Variants of a nanobody against a DUF6916 domain protein

The starting design was a nanobody (VHH) modelled across the strands and a short helix of its target, a DUF6916 domain-containing protein from the Rhizobium/Agrobacterium group.

Target sequence: MIGLILDAAKFTPYIGDDFTLTAQETVINAVLAKVVEYPASTAPGAARTAFSLFLCVQHNAFPDIQSGDYAIEHRSLDKIGLAYIERILSPQPDVIRLEVAFN

Starting design: QVQLQESGGGLVQPGGSLRLSCAASGFPFSEKWMYWVRQAPEKGLEWVSTINGDGDSTYYKDSVKGRFTVSRDNAKNTLYLQMNSLKPEDAAQYYCVTLLVVDDELIPYRGQGTQVTVSS

Predicted structure:
């Protein structure tokens, strides 16, 4: 089976949408805020341009969210699967900012 | 334009009940997860409850489980919080919240809040 290749274009229609992040039995709501491509950081011959998803979480609801592996789900993008999510600096104190890199 | 308007707060005795409402407009309410948060004096905002767009998944802070029920009426663009068995520690300004993307930035929106006071 040719594996599903996730590229930036699959996520762009869902900017602003709610995604569900699951680790163990913890369920976290996150909103896809931004999709950024990095052509200059893309390995030669790669099947896709490297990109990142930026997801945002209400700080008050999940103040202790940590970087780690989460199952990422969206109602229209079944089986996005398990990915490493990094908590990064947020310019908004009431928002937690997360990055998921696809190299 | 996005608007959130909370109402239904008031003064209640311990053990009493209140039902908060949040009228929403200016965004696709039925597609968005909604939150209730609260703020007591000299404290930060505290998460209370979350509900998904369809209303079939609900989540609560442990201290309110079994006493509070979040619900929504997507035909009326209204979010609700039924609060039963109120305790003095539940006294706070209550806000409904949603997260929307505007110009590639995520913006948390909330209303002016509604005050819940619990007095013995």
């Amino acid at each position: 089976m040719i594996g599903l290749i996730l590229d930036a274009a699959k996520f762009t229609p869902y900017i602003g949408d709610d995604f569900t992040l699951t680790a163990q039995e913890t369920v976290i709501n996150a909103v896809l805020a931004k999709v950024v491509e990095y052509p200059a950081s893309t390995a030669p011959g790669a099947a896709r341009t490297a990109f990142s998803l930026f997801l945002c979480v209400q700080h008050n609801a999940f103040p202790d969210i940590q970087s780690g592996d989460y199952a990422i789900e969206h109602r229209s993008l079944d089986k996005i699967g398990l990915a490493y999510i990094e908590r990064i600096l947020s310019p908004q104190p009431d928002v937690i900012r997360l990055e998921v890199a696809f190299n | 334009q996005v608007q959130l308007q909370e109402s239904g707060g008031g003064l209640v005795q311990p053990g009493g009940s209140l039902r908060l409402s949040c009228a929403a407009s200016g965004f696709p309410f039925s597609e968005k997860w909604m939150y209730w948060v609260r703020q007591a004096p000299e404290k930060g905002l505290e998460w209370v409850s979350t509900i998904n767009g369809d209303g079939d998944s609900t989540y609560y802070k442990d201290s309110v489980k079994g006493r509070f029920t979040v619900s929504r009426d997507n035909a009326k663009n209204t979010l609700y919080l039924q609060m039963n068995s109120l305790k003095p520690e539940d006294a706070a300004q209550y806000y409904c919240v949603t997260l929307l993307v505007v110009d590639d930035e995520l913006i948390p929106y909330r209303g002016q809040g509604t005050q819940v006071t619990v007095s013995s």

All structures were predicted, and every binding outcome was inferred from them rather than measured. Residues are numbered sequentially along each chain, not by an antibody scheme.

In the binder's CDR1, Lys32 formed a salt bridge with target Asp18 and a hydrogen bond to the backbone of target Gly16. Binder Trp33 lay against target Asp18 and Asn29, with a backbone hydrogen bond to the former, while binder Tyr35 hydrogen-bonded to target Asn29 and touched Ala61. Framework Leu45 and Trp47 met the target helix at Asn60 and Ala61, and Tyr59 of CDR2 rested on target Val27. In CDR3, Leu99, Val101, Leu106 and Pro108 covered a largely nonpolar target patch including Val31, Ala33, Cys56 and Val95. This design was the first incumbent. Each candidate was made from the incumbent, the best design so far, and compared with it.

1. W33Y + V101M + L106F ranked lower than the starting design. The complex could not be modelled reliably, so the new contacts were unknown. All three binder positions had touched the target, and reshaping them together may have spoiled the fit despite the similar chemistry.

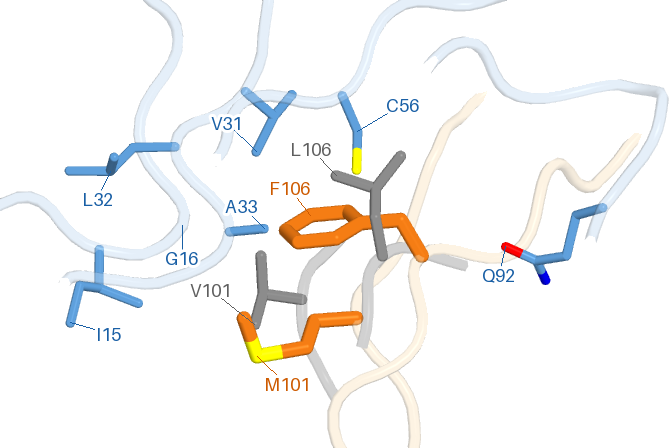
L106F and V101M near target Gly16, Val31, Ala33 and Cys56, with old side chains gray, new ones orange and target residues blue. These views use one predicted model apiece and draw its polar contacts as dashes; only those that persist from model to model count as bonds in the text.

2. K32H + I107T was predicted to impair binding severely. No dependable pose emerged. Histidine is shorter than lysine and mostly neutral, so it probably could not keep the salt bridge to target Asp18. Binder Ile107 had only grazed target Gln92, making it the less likely cause.

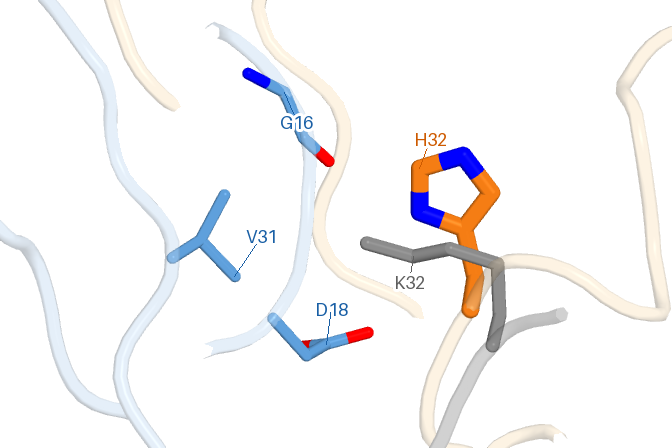
K32H beside target Gly16, Asp18 and Val31.

3. Y59V + L106K was computed to be strongly unfavorable. The binder's placement became uncertain. Its Leu106 had nestled among target Val31, Cys56 and Val95, where a lysine charge would presumably be costly to bury. Shortening binder Tyr59, which had covered target Val27, may have contributed.

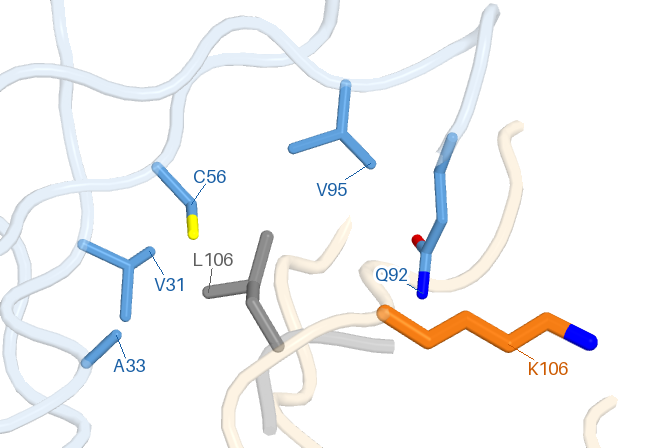
L106K among target Val31, Cys56 and Val95.

4. With Y35N + L99I + D104T, the modelled interface deteriorated. There was no reliable structure to explain why. Binder Tyr35 had bonded to target Asn29, which a shorter side chain might not reach, and β-branched isoleucine might fit differently against target Val31, Val57 and Gln58. Binder Asp104 had lacked a consistent partner.

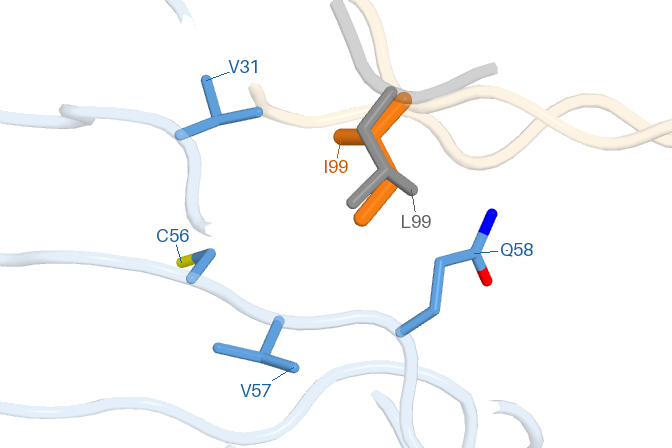
L99I near target Val31, Val57 and Gln58.

5. S57Y + V101F was predicted to improve binding and became the incumbent. In CDR2, Tyr57 reached target Val27, where serine had made no lasting contact. Binder Phe101 kept target Ala33 and exchanged Gly16 for Val31. The pose shifted, bringing binder Trp33 onto target Thr20 and Val27. Binder Lys32 settled against target Asp18 but lost its backbone bond, and binder Leu99 and Pro108 left target Val31 and Val95, respectively. Broader aromatic coverage plausibly outweighed these losses, though neither mutation was tested alone.

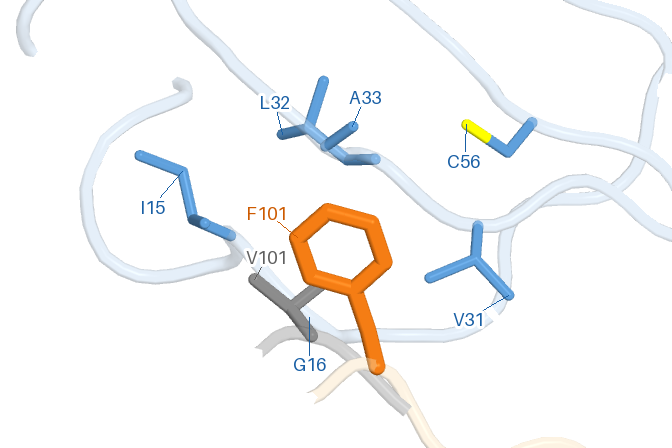
V101F beside target Gly16, Val31 and Ala33.

6. E31G + W33Y + E105K ranked far below the new incumbent. Modelling gave no trustworthy arrangement. The mutations removed binder Glu31's salt bridge to target Arg75, shrank the ring that had spanned target Asp18, Thr20 and Val27 through Asn29, and reversed a charge beside target Gln92. Any of these could have mattered.

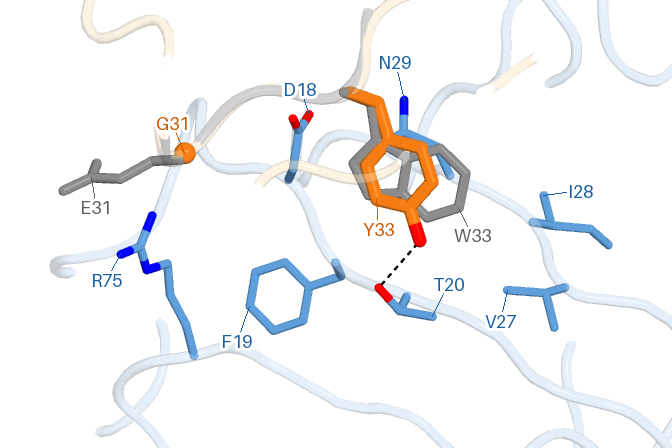
W33Y and E31G near target Asp18, Thr20, Asn29 and Arg75.

7. L99G + E105L was computed to be unfavorable. Binder Gly99 hardly reached target Gln58, on which leucine had rested, whereas Leu105 preserved the contact with target Gln92. The binder moved, gaining salt bridges from its Asp54 and Asp56 to target Arg75 but losing the backbone bond between its Trp33 and target Asp18. Glycine may have deprived CDR3 of support.

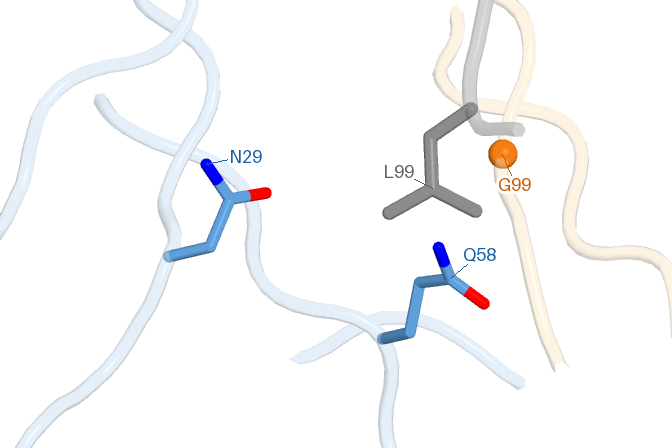
L99G next to target Asn29 and Gln58.

8. After K32R + F101L, the modelled interface deteriorated sharply. The new side chains could not be located with confidence. Binder Lys32 had paired with target Asp18, and Phe101 had covered target Val31 and Ala33. Charge and hydrophobic character were conserved, which suggested a problem of shape at one or both sites.

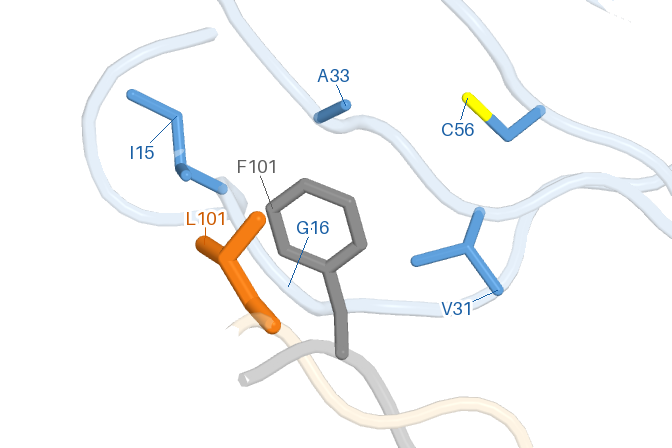
F101L near target Val31 and Ala33.

9. W33K + Y35R + T50A was predicted to impair binding greatly. No convincing pose was found. Two CDR1 rings that had covered the target around Asn29 became flexible cations, probably sacrificing packing while adding charge that was hard to bury. Binder Thr50 had only brushed target Ala61 and Phe62.

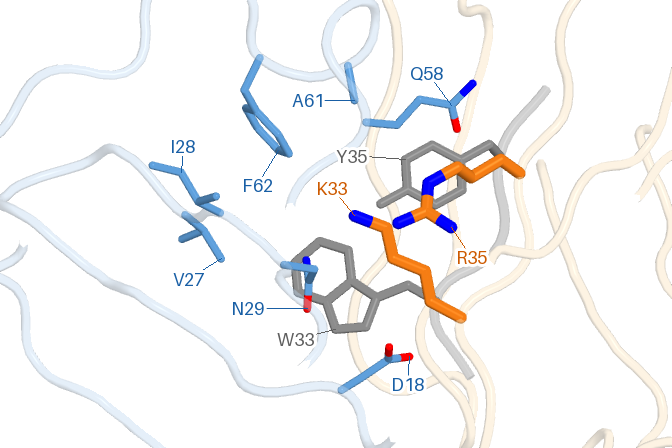
W33K and Y35R facing target Asp18, Asn29, Ala61 and Phe62.

10. Y35A + L106D ranked far lower. The geometry of the complex was unresolved. Alanine could supply neither the ring nor the hydroxyl that binder Tyr35 had presented to target Asn29, and aspartate seemed ill suited to the nonpolar site formed by target Val31, Cys56 and Val95.

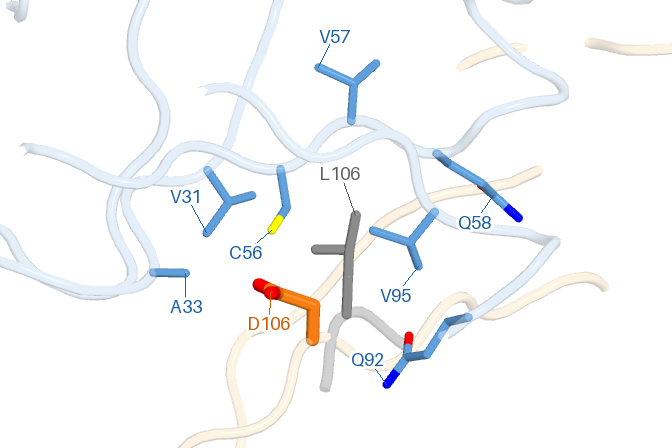
L106D among target Val31, Cys56, Val57 and Val95.

11. W33D + Y57F was computed to be highly unfavorable. The prediction did not settle on a binding mode. Replacing binder Trp33 removed a broad surface and probably put a negative charge beside target Asp18. That seemed more damaging than losing the hydroxyl of binder Tyr57 near target Val27, although the effects were not separated.

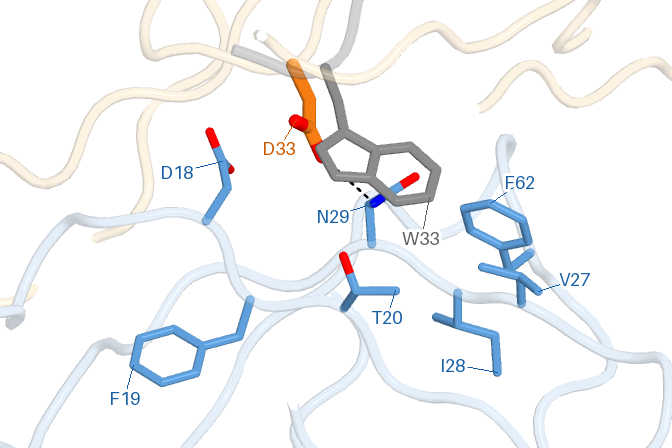
W33D near target Asp18, Thr20, Val27 and Asn29.

12. With Y59R + F101L, the modelled interface improved, and both mutations were carried forward. Binder Tyr59 had no longer been engaging the target, whereas Arg59 hydrogen-bonded to the backbone of target Ala61. Binder Leu101 kept target Ala33 and touched Gly16 in place of Val31. Either could have supplied the gain. Since leucine was accommodated here, K32R became the likelier cause of the decline in candidate 8.

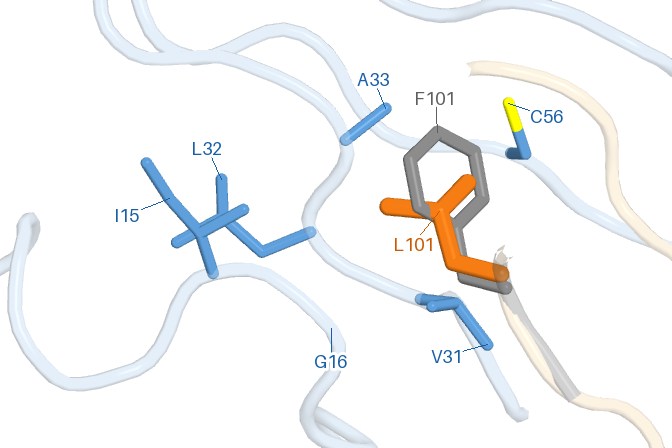
F101L beside target Gly16, Val31 and Ala33.

13. W33R + L99D ranked far below the incumbent. Binder Arg33 gained a salt bridge to target Asp18, and Asp99 a hydrogen bond to target Gln58. However, tryptophan's contacts with target Thr20, Val27 and Ile28 vanished, and binder Tyr35 lost its hydrogen bond to target Asn29 and its hold on Ala61 and Phe62. New polar pairs apparently could not repay the lost aromatic packing.

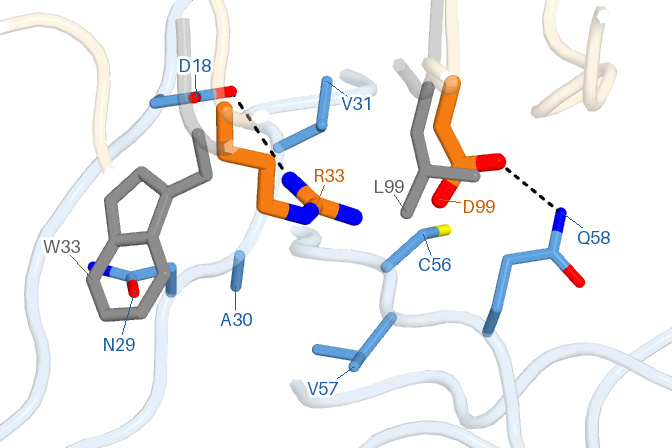
W33R and L99D near target Asp18, Asn29 and Gln58.

14. P28T + G53W + E105L was computed to be favorable and became the incumbent. In CDR2, where glycine had offered no stable contact, Trp53 lay against target Asp18, Phe19, His74 and Arg75. Binder position 28 stayed out of the interface, and Leu105 touched target Gln92 as glutamate had. The added indole surface was the most plausible source of the gain, though it was not isolated.

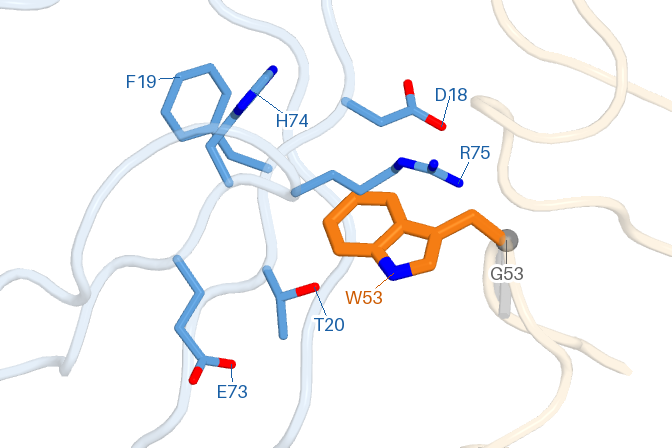
G53W beside target Asp18, Phe19, His74 and Arg75.

15. R59Y + D104G left predicted binding essentially unchanged, and the incumbent stayed. Binder Arg59 by then only skimmed target Ala61 and Phe62, and tyrosine found no regular partner. Binder Gly104 gave up the salt bridge that Asp104 had come to form with target Arg97. Neither interaction appeared essential, unless the mutations offset each other.

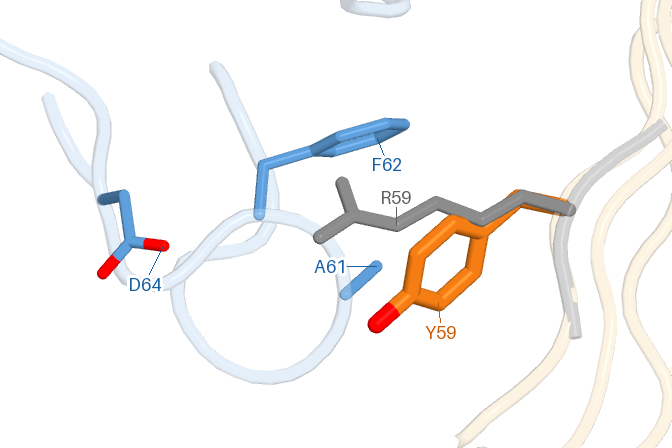
R59Y near target Ala61 and Phe62.

16. Y35F + D104I was predicted to impair binding. Binder Phe35 still lay on target Ala61 and Phe62 but could not hydrogen-bond to Asn29, and framework Trp47 lost target Ala61. Binder Ile104 traded the bridge to target Arg97 for glancing contacts. Because that bridge had seemed dispensable in candidate 15, the missing hydroxyl was the stronger suspect.

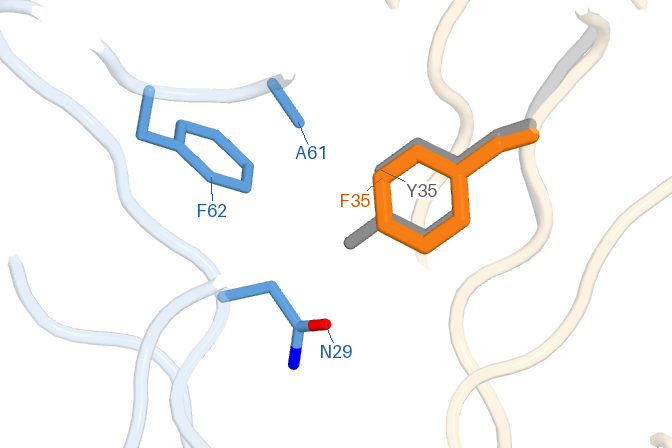
Y35F beside target Asn29, Ala61 and Phe62.

17. Y35E + L99T made the modelled interface deteriorate markedly. Binder Glu35 lost target Asn29 and Phe62 and scarcely reached Ala61. Nearby, binder Trp33 and Trp47 parted from target Phe62 and Ala61, respectively. Binder Thr99 still met target Gln58, so the damage seemed to center on the missing tyrosine, which may also have supported its aromatic neighbors.

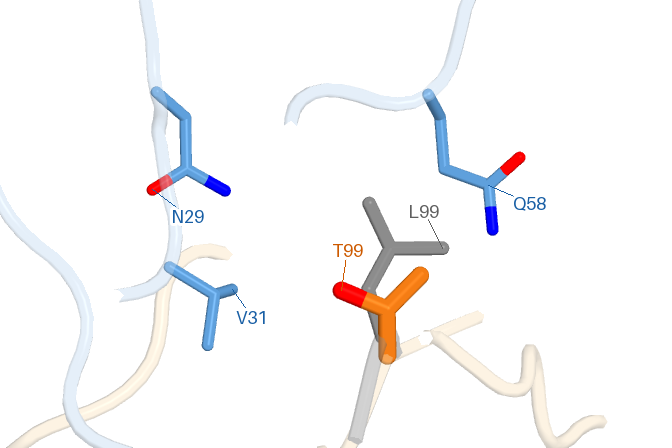
L99T near target Asn29, Val31 and Gln58.

18. W33S + I107F ranked much lower. Binder Ser33 kept the backbone bond to target Asp18 and added another hydrogen bond there, but all of tryptophan's packing disappeared. Binder Tyr35 lost its bond to target Asn29, and binder Leu106 lost target Val57. Binder position 107 remained marginal beside target Gln92, pointing to the loss of the indole as the main cost.

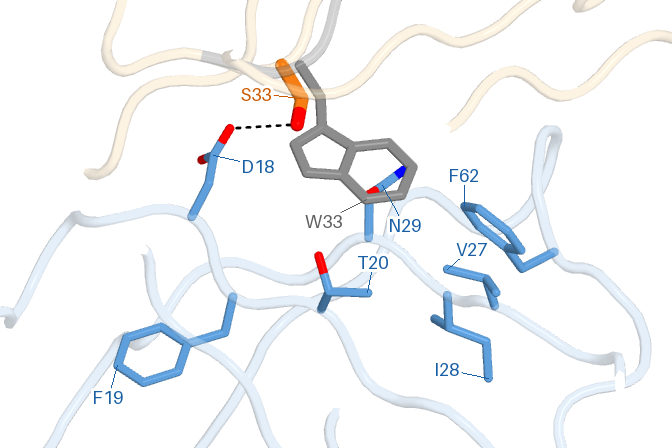
W33S near target Asp18, Thr20, Val27 and Phe62.

The best design of the series was candidate 14, which ranked far higher than the start and had a confidently predicted interface. It carried P28T + G53W + S57Y + Y59R + V101L + E105L.

Final design: QVQLQESGGGLVQPGGSLRLSCAASGFTFSEKWMYWVRQAPEKGLEWVSTINWDGDYTRYKDSVKGRFTVSRDNAKNTLYLQMNSLKPEDAAQYYCVTLLLVDDLLIPYRGQGTQVTVSS

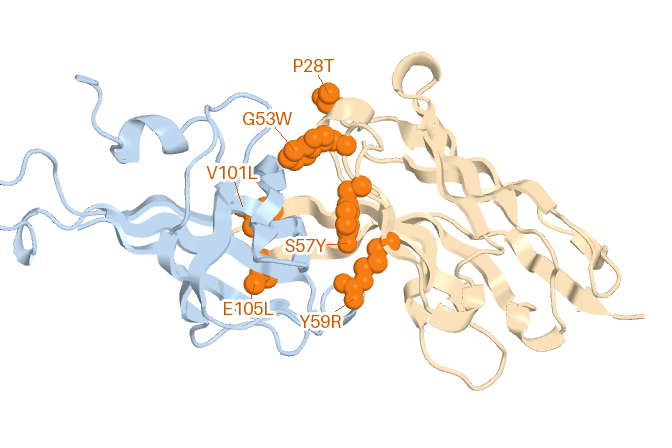
The whole final complex, with the target pale blue, the binder pale orange and side chains that differ from the start as orange spheres.

The predictions favored a binder with an aromatic core in CDR1. Its Trp33 spread across the target strands at Asp18, Thr20 and Val27 through Asn29, and its Tyr35 offered a ring to target Ala61 and Phe62 and a hydroxyl to Asn29. Beside them, binder Lys32 paired with target Asp18, while in CDR3 Leu106 filled the site around target Val31, Cys56 and Val95. Every candidate that altered one of these four residues ranked lower, although each carried more than one mutation.

Around that core, the higher-ranking designs presented nonpolar surface: tryptophan at binder position 53 toward target Phe19, His74 and Arg75, tyrosine at 57 on target Val27, leucine at 99 against target Gln58, and a hydrophobic residue at 101 over target Ala33. Binder positions 59, 104 and 105 appeared more permissive. The predictions argued against shrinking the CDR1 aromatics, replacing binder Lys32 even with arginine, placing charge at binder positions 33, 35 or 106, and giving up broad packing for an extra salt bridge or hydrogen bond.